Mutating a minibinder against a carph-isopro domain-containing protein

The target was a carph-isopro domain-containing protein from Neoroseomonas: MLDDIHISWIPLGMVLRELVSALGGQRVVAERLGVGVTAVSNWVVRDRVPAQHRLTLWQMALDAGLDWTPPGAEALRDKLRGASEAPEAA

The starting minibinder was: SEEEEEAEAIFRFMLREVIELLQELEENGVPEEEADEILKDFVKLFVKLVKKNLSKEEIKILKKILKDVPPEEKKFAKMLLEELDEEEEEDD

All structures and binding effects here are model predictions, and experiments might show otherwise.

The first candidate put arginine in place of the binder's Glu24, which lay against the target's Pro50 and Ala51 and hydrogen-bonded to the backbone of Ala51 and Gln52. Modelled in complex with the target, this variant was seemingly a weaker binder, and the starting sequence remained the working design. No reliable pose emerged. A carboxylate can accept hydrogen bonds from backbone NH groups, a role arginine probably could not fill.

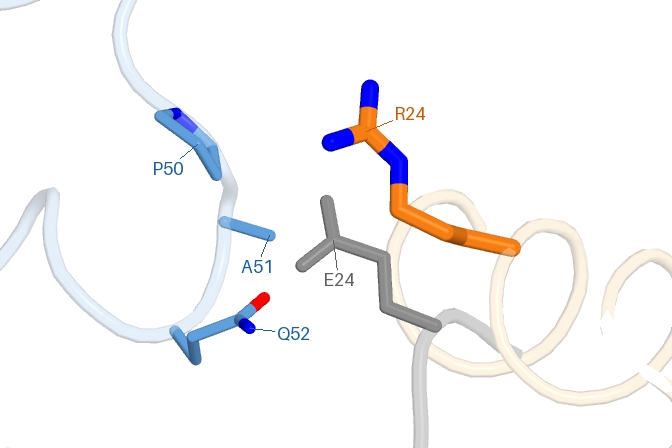
Arginine (orange) in place of Glu24 (gray), with the target's Pro50, Ala51 and Gln52 in blue. The close-ups each come from a single predicted structure, whose polar contacts are dashed; the discussion ignores those that don't recur across predictions.

The next candidate had tryptophan in place of Glu17, a salt-bridge partner of the target's Arg54, and valine in place of Asn53, which touched the target's Leu80. There was reason to expect neither stronger nor weaker binding, and neither mutation was kept. Trp17 lay against the target's Arg54, Leu55, Trp58 and Pro70, while Val53 still met Leu80. New nonpolar contact may have offset the lost salt bridge.

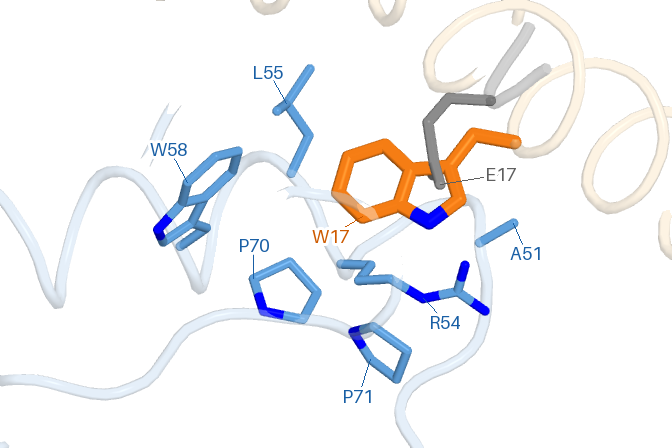
Tryptophan in place of Glu17, near the target's Arg54, Leu55, Trp58 and Pro70.

Tryptophan was then tried in place of Phe13, which nestled among the target's Trp58, Pro70, Gly72, Ala73 and Leu76, with leucine in place of Phe42, which touched the target's Leu55. Compared with the working design, the pair produced equivalent predicted binding and was set aside. Trp13 reached Leu55 but gave up Pro70 and Gly72, and Leu42 stayed on Leu55, suggesting an even trade of contacts.

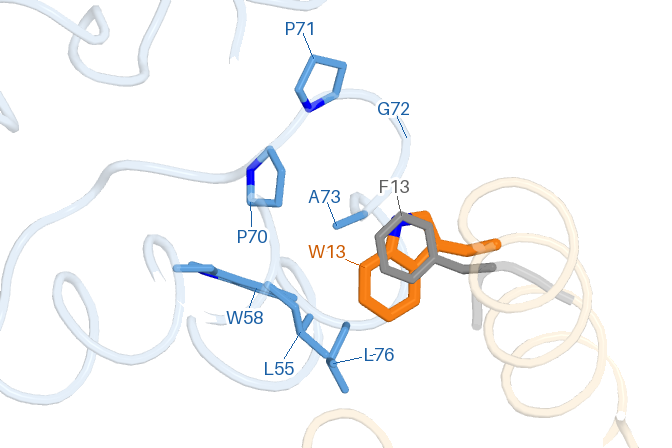
Tryptophan in place of Phe13, among the target's Leu55, Trp58, Ala73 and Leu76.

Another candidate carried tyrosine in place of Glu24, the binder's link to the target backbone at Ala51 and Gln52. Were the binder to take this on, the predicted result would be a loss of binding, so Glu24 stayed. The complex could not be modelled with confidence. A bulky, neutral ring was probably a poor substitute for a carboxylate against that loop.

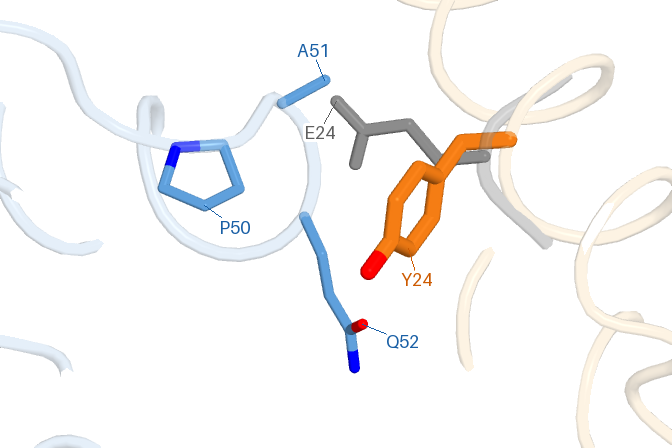
Tyrosine in place of Glu24, overlaid on the earlier pose beside the target's Pro50, Ala51 and Gln52.

Histidine went in place of Glu20, which formed a salt bridge with the target's Arg54. The modelled variant was seemingly a weaker binder and was dropped. Its position on the target was uncertain. Histidine carries no negative charge, so the lost pairing with Arg54 was the likely cause.

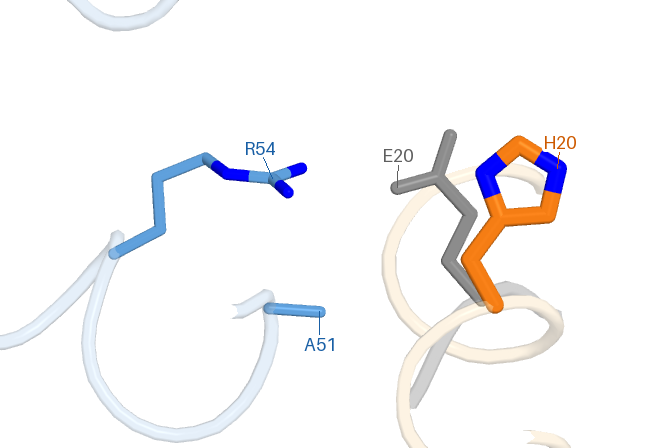
Histidine in place of Glu20, overlaid on the earlier pose near the target's Ala51 and Arg54.

Arginine in place of Phe13, the ring between the target's Trp58 and Leu76, came with tryptophan in place of Glu20, a partner of the target's Arg54. There was reason to expect weaker binding, and both were discarded. No dependable pose was found. Either a charge in a nonpolar patch or the missing salt bridge could have been responsible.

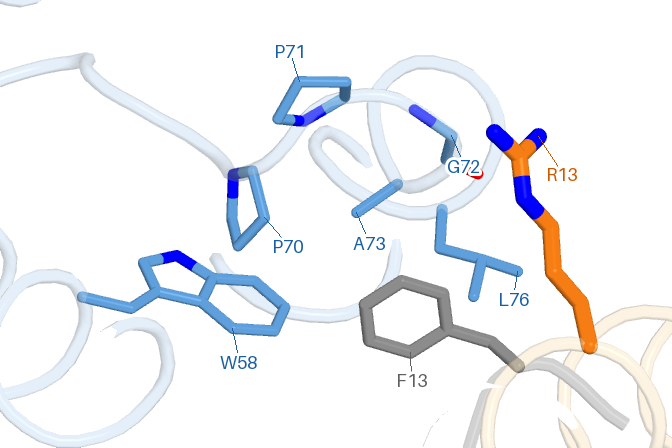
Arginine in place of Phe13, overlaid on the earlier pose among the target's Trp58, Pro70, Ala73 and Leu76.

The following candidate had aspartate in place of Glu17 and valine in place of Lys52, residues that formed salt bridges with the target's Arg54 and Asp63, respectively. Together they produced looser predicted binding than the working design, which stood. The pose was unresolved. The shorter aspartate may have fallen short of Arg54, and valine could not pair with Asp63, but the effects could not be separated.

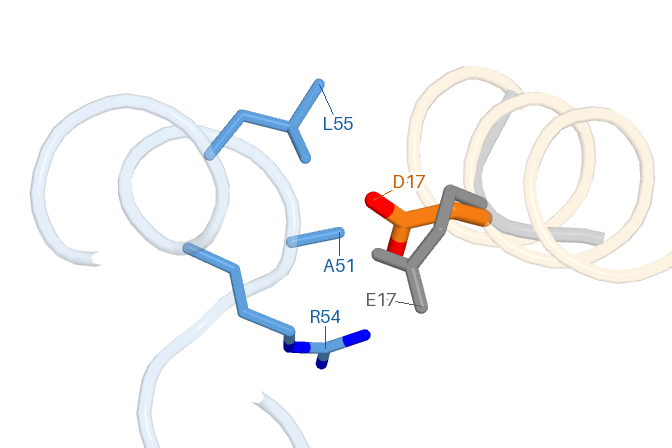
Aspartate in place of Glu17, overlaid on the earlier pose near the target's Arg54 and Leu55.

Asparagine in place of Glu24, which held the target's loop at Ala51 and Gln52, was combined with methionine in place of Phe42, a neighbor of the target's Leu55. Were the binder to adopt both, a loss of binding would be expected, so it kept neither. The model gave no trustworthy placement. Asparagine can hydrogen-bond but perhaps lacked glutamate's reach and charge, though Met42 may also have contributed.

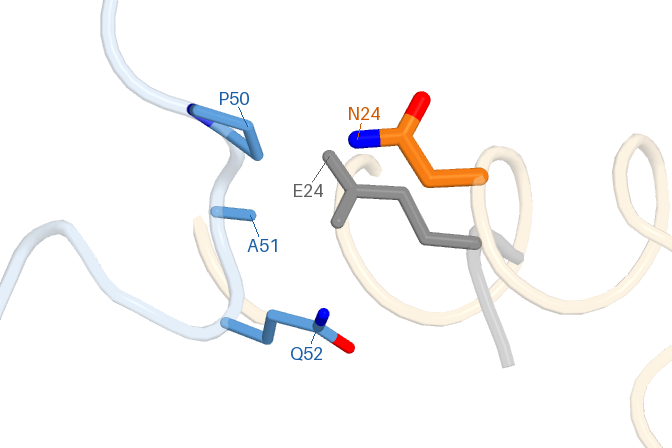
Asparagine in place of Glu24, beside the target's Pro50, Ala51 and Gln52.

Next came tryptophan in place of Glu24, at the same target loop, and methionine in place of Leu49, which rested on the target's Trp58, Gln59 and Leu62. As modelled, this variant was seemingly a weaker binder and went no further. Its contacts could not be read reliably. Given the single mutations at position 24, losing that glutamate may have been enough, leaving the effect of Met49 unknown.

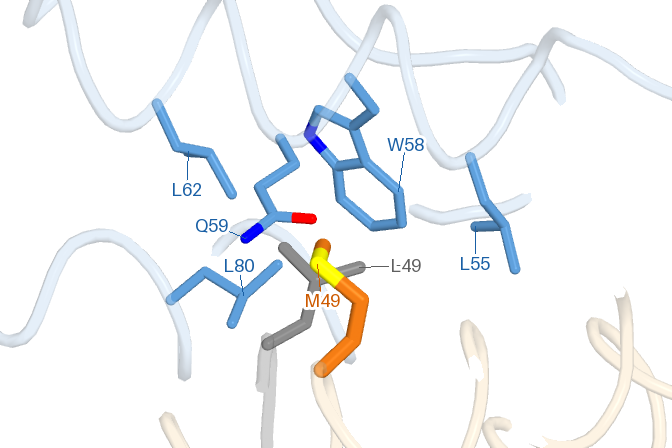
Methionine in place of Leu49, near the target's Trp58, Gln59 and Leu62.

Valine in place of Ile10, which touched the target's Leu76, was paired with tryptophan in place of Glu17, a partner of the target's Arg54. There was reason to expect weaker binding, and the working design was unchanged. No convincing complex formed. Because Trp17 had been tolerated alongside Val53, suspicion fell on the smaller Val10 covering Leu76 less well, although that mutation was never tried alone.

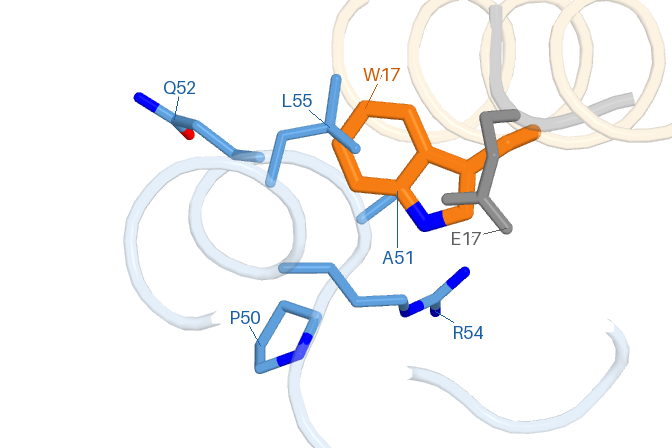
Tryptophan in place of Glu17, overlaid on the earlier pose near the target's Arg54 and Leu55.

A further candidate put valine in place of Ala9, which only grazed the target's Leu76, and methionine in place of Glu20, which paired with the target's Arg54. Against the working design, it produced looser predicted binding and was rejected. The pose was doubtful. As with histidine, removing the negative charge at position 20 was a plausible cause, with Val9's share unclear.

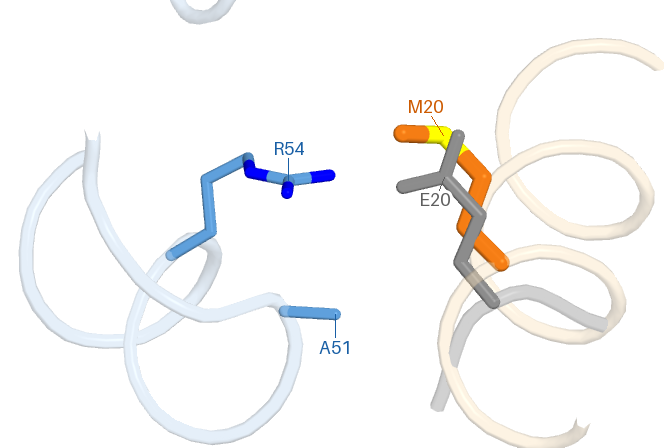
Methionine in place of Glu20, near the target's Ala51 and Arg54.

Asparagine in place of Phe42 and leucine in place of Phe46 altered two rings that lay against the target's Leu55. Were the binder to take on this pair, the predicted result would be an improvement in binding, and it became the working design. Leu46 maintained contact with Leu55, while Asn42 only brushed the target's Ala51, Gln52 and Leu55. Smaller side chains may have let the helices settle more comfortably, but neither mutation could be credited alone.

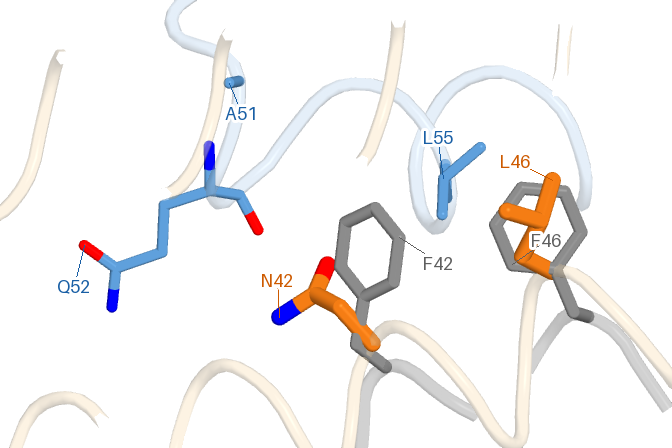
Asparagine and leucine in place of Phe42 and Phe46, near the target's Ala51, Gln52 and Leu55.

On this background, tryptophan went in place of Arg16, which had only faint contact with the target's Gly72. The variant was seemingly a weaker binder in the model, so Arg16 remained. Trp16 found no lasting contact with the target, and so small a change in contacts did not explain the decline.

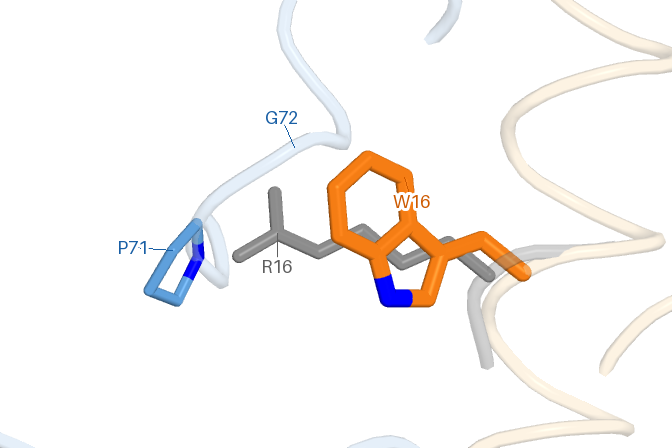
Tryptophan in place of Arg16, near the target's Pro71 and Gly72.

Isoleucine was tried in place of Glu26, which had no consistent contact with the target. There was reason to expect neither stronger nor weaker binding, and the mutation was not retained. Ile26 also stayed clear of the target, which probably explained the indifference.

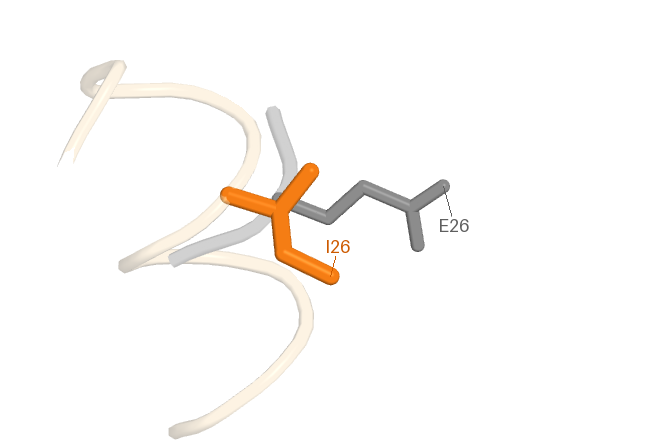
Isoleucine in place of Glu26, with no target residue close enough to draw.

Asparagine in place of Glu20, with its salt bridge to the target's Arg54, came with glutamine in place of Leu45, which lay on the target's Leu55 and Thr56. The pair produced far looser predicted binding than the working design and was abandoned. No credible pose remained. Losing a charge pair while making a nonpolar contact polar may have compounded the harm.

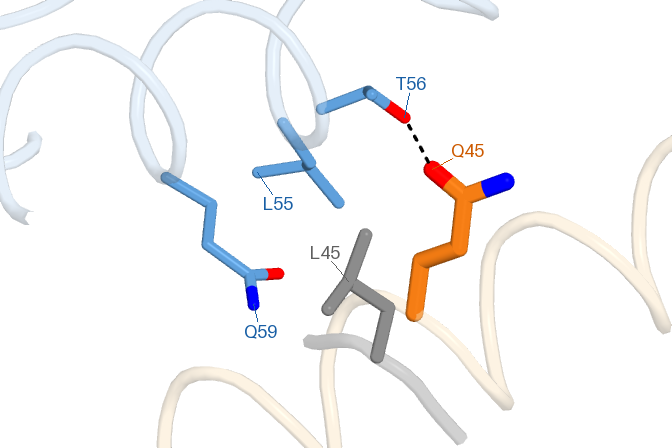
Glutamine in place of Leu45, near the target's Leu55, Thr56 and Gln59.

The next candidate had phenylalanine in place of Leu21, which touched the target's Ala51 and Gln52, and arginine in place of Ile38, which just skimmed Gln52. Were the binder to gain both, an improvement in binding would be expected, and both entered the working design. Phe21 met the same residues as leucine had, and Arg38 still only skimmed Gln52. A broader ring or a polar neighbor for Gln52 might have helped, but the contacts did not reveal which.

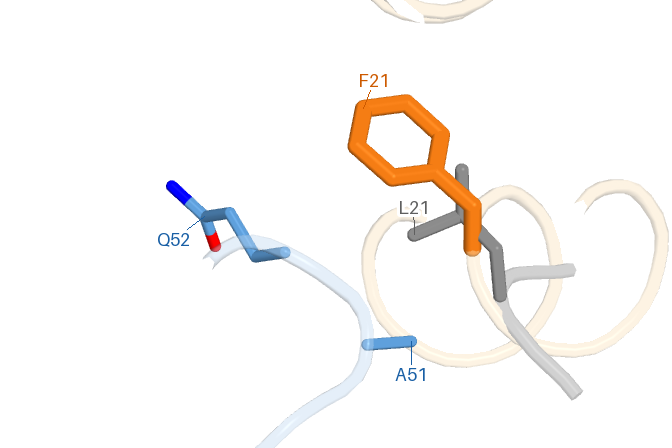
Phenylalanine in place of Leu21, against the target's Ala51 and Gln52.

Leucine in place of Phe13, then touching the target's Trp58, Pro70, Gly72 and Ala73, was joined by lysine in place of Glu20, a partner of the target's Arg54. The modelled variant was seemingly a weaker binder and was not kept. The pose shifted, taking Leu13 to the target's Ala75, Leu76 and Lys79, while Lys20 sat near the positive Arg54. Both repulsion and the loss of the ring on Trp58 may have mattered.

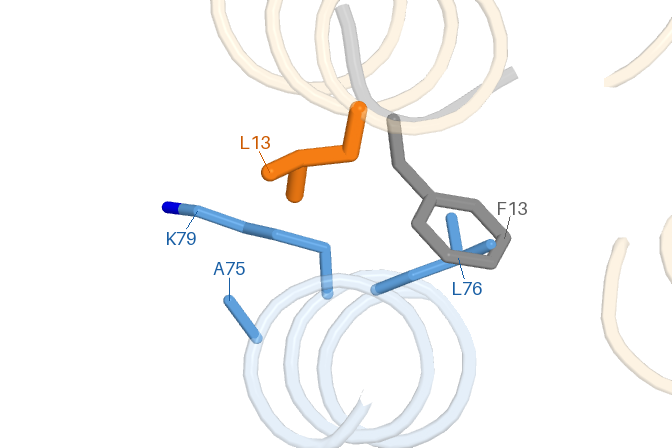
Leucine in place of Phe13, with the old binder overlaid on the new pose, near the target's Ala75, Leu76 and Lys79.

Tryptophan in place of Phe13, in the patch around the target's Trp58, was tried with methionine in place of Leu45, which touched the target's Leu55. There was reason to expect weaker binding, so the working design held. Trp13 again gained Leu55 and lost Pro70 and Gly72, and Met45 touched Leu55 and Thr56. The binder's Phe21 also left the target's Ala51. Since Trp13 had been tolerated earlier, Met45 or the altered background may have made the difference.

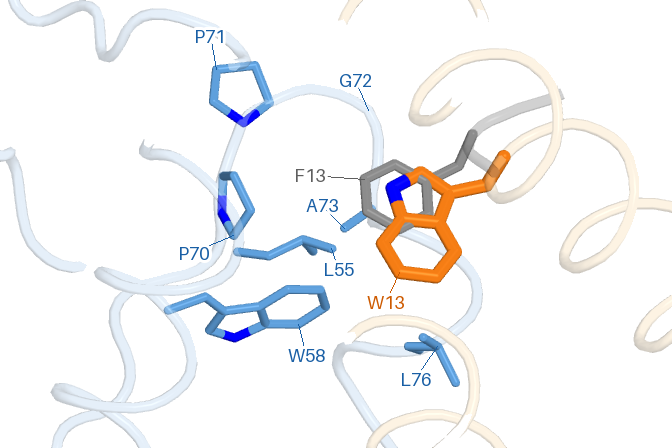
Tryptophan in place of Phe13, with the target's Leu55, Trp58, Pro70 and Leu76.

Glycine was put in place of Asn53, which rested against the target's Leu80. Compared with the working design, this mutation produced far tighter predicted binding and was carried forward. Gly53 only lightly touched the target's Lys79, Leu80 and Ala83, but the binder's Lys52 now met Leu80 and its Ile10 reached the target's Ala75, while some contacts elsewhere lapsed. At the end of the binder's second helix, glycine may have eased the turn and allowed a closer approach, which valine would not have offered.

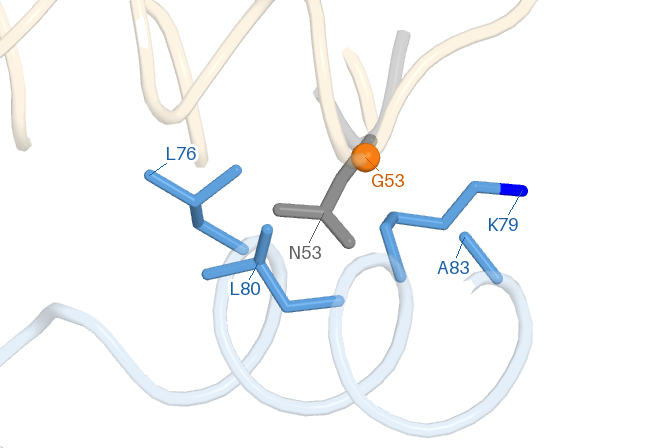
Glycine in place of Asn53, near the target's Leu76, Lys79, Leu80 and Ala83.

That candidate was the best overall, with a confidently modelled interface and far stronger predicted binding than the start. It carried Phe21, Arg38, Asn42, Leu46 and Gly53: SEEEEEAEAIFRFMLREVIEFLQELEENGVPEEEADERLKDNVKLLVKLVKKGLSKEEIKILKKILKDVPPEEKKFAKMLLEELDEEEEEDD

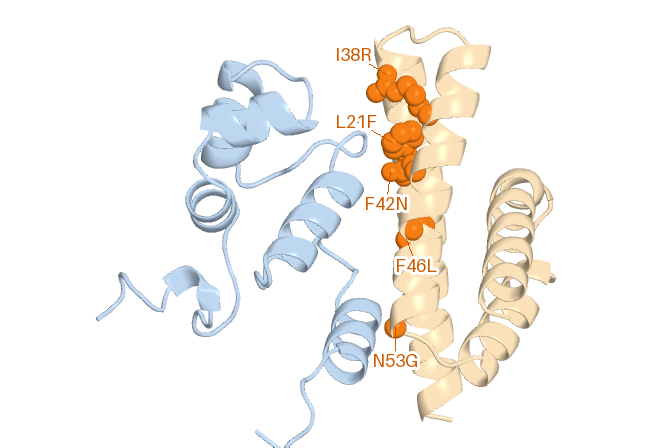
The whole final complex, with the target pale blue, the binder pale orange and the mutated side chains as orange spheres.

For this target, the predictions favored a nonpolar center flanked by acidic residues. In the center, the binder's Phe13 covered the target's Leu55, Trp58, Gly72, Ala73 and Leu76, supported by Ile10 and Val50 on Leu76, Leu46 on Leu55 and Leu49 on Trp58. An aromatic ring appeared to suit position 13, though tryptophan offered no evident gain.

At the edges, the predictions favored binder glutamates: Glu24 for the target backbone at Ala51 and Gln52, Glu20 and Glu17 for the target's Arg54, and Glu6 and Glu58, both untested, for the target's Lys79. The binder's Phe21 and Arg38, favored as a pair, finished against the target's Gln52, with Arg38 hydrogen-bonded to it. Less bulk was favored at binder positions 42 and 46 together, and glycine at 53 gave the clearest single gain.

The predictions argued most consistently against replacing the binder's Glu20 or Glu24, since every candidate that did so fared worse. On evidence from paired mutations only, they also discouraged a charge at binder position 13, a polar residue at 45 and a smaller one at 10. Hydrophobic side chains that failed to reach the target, as at binder positions 16 and 26, brought no predicted benefit.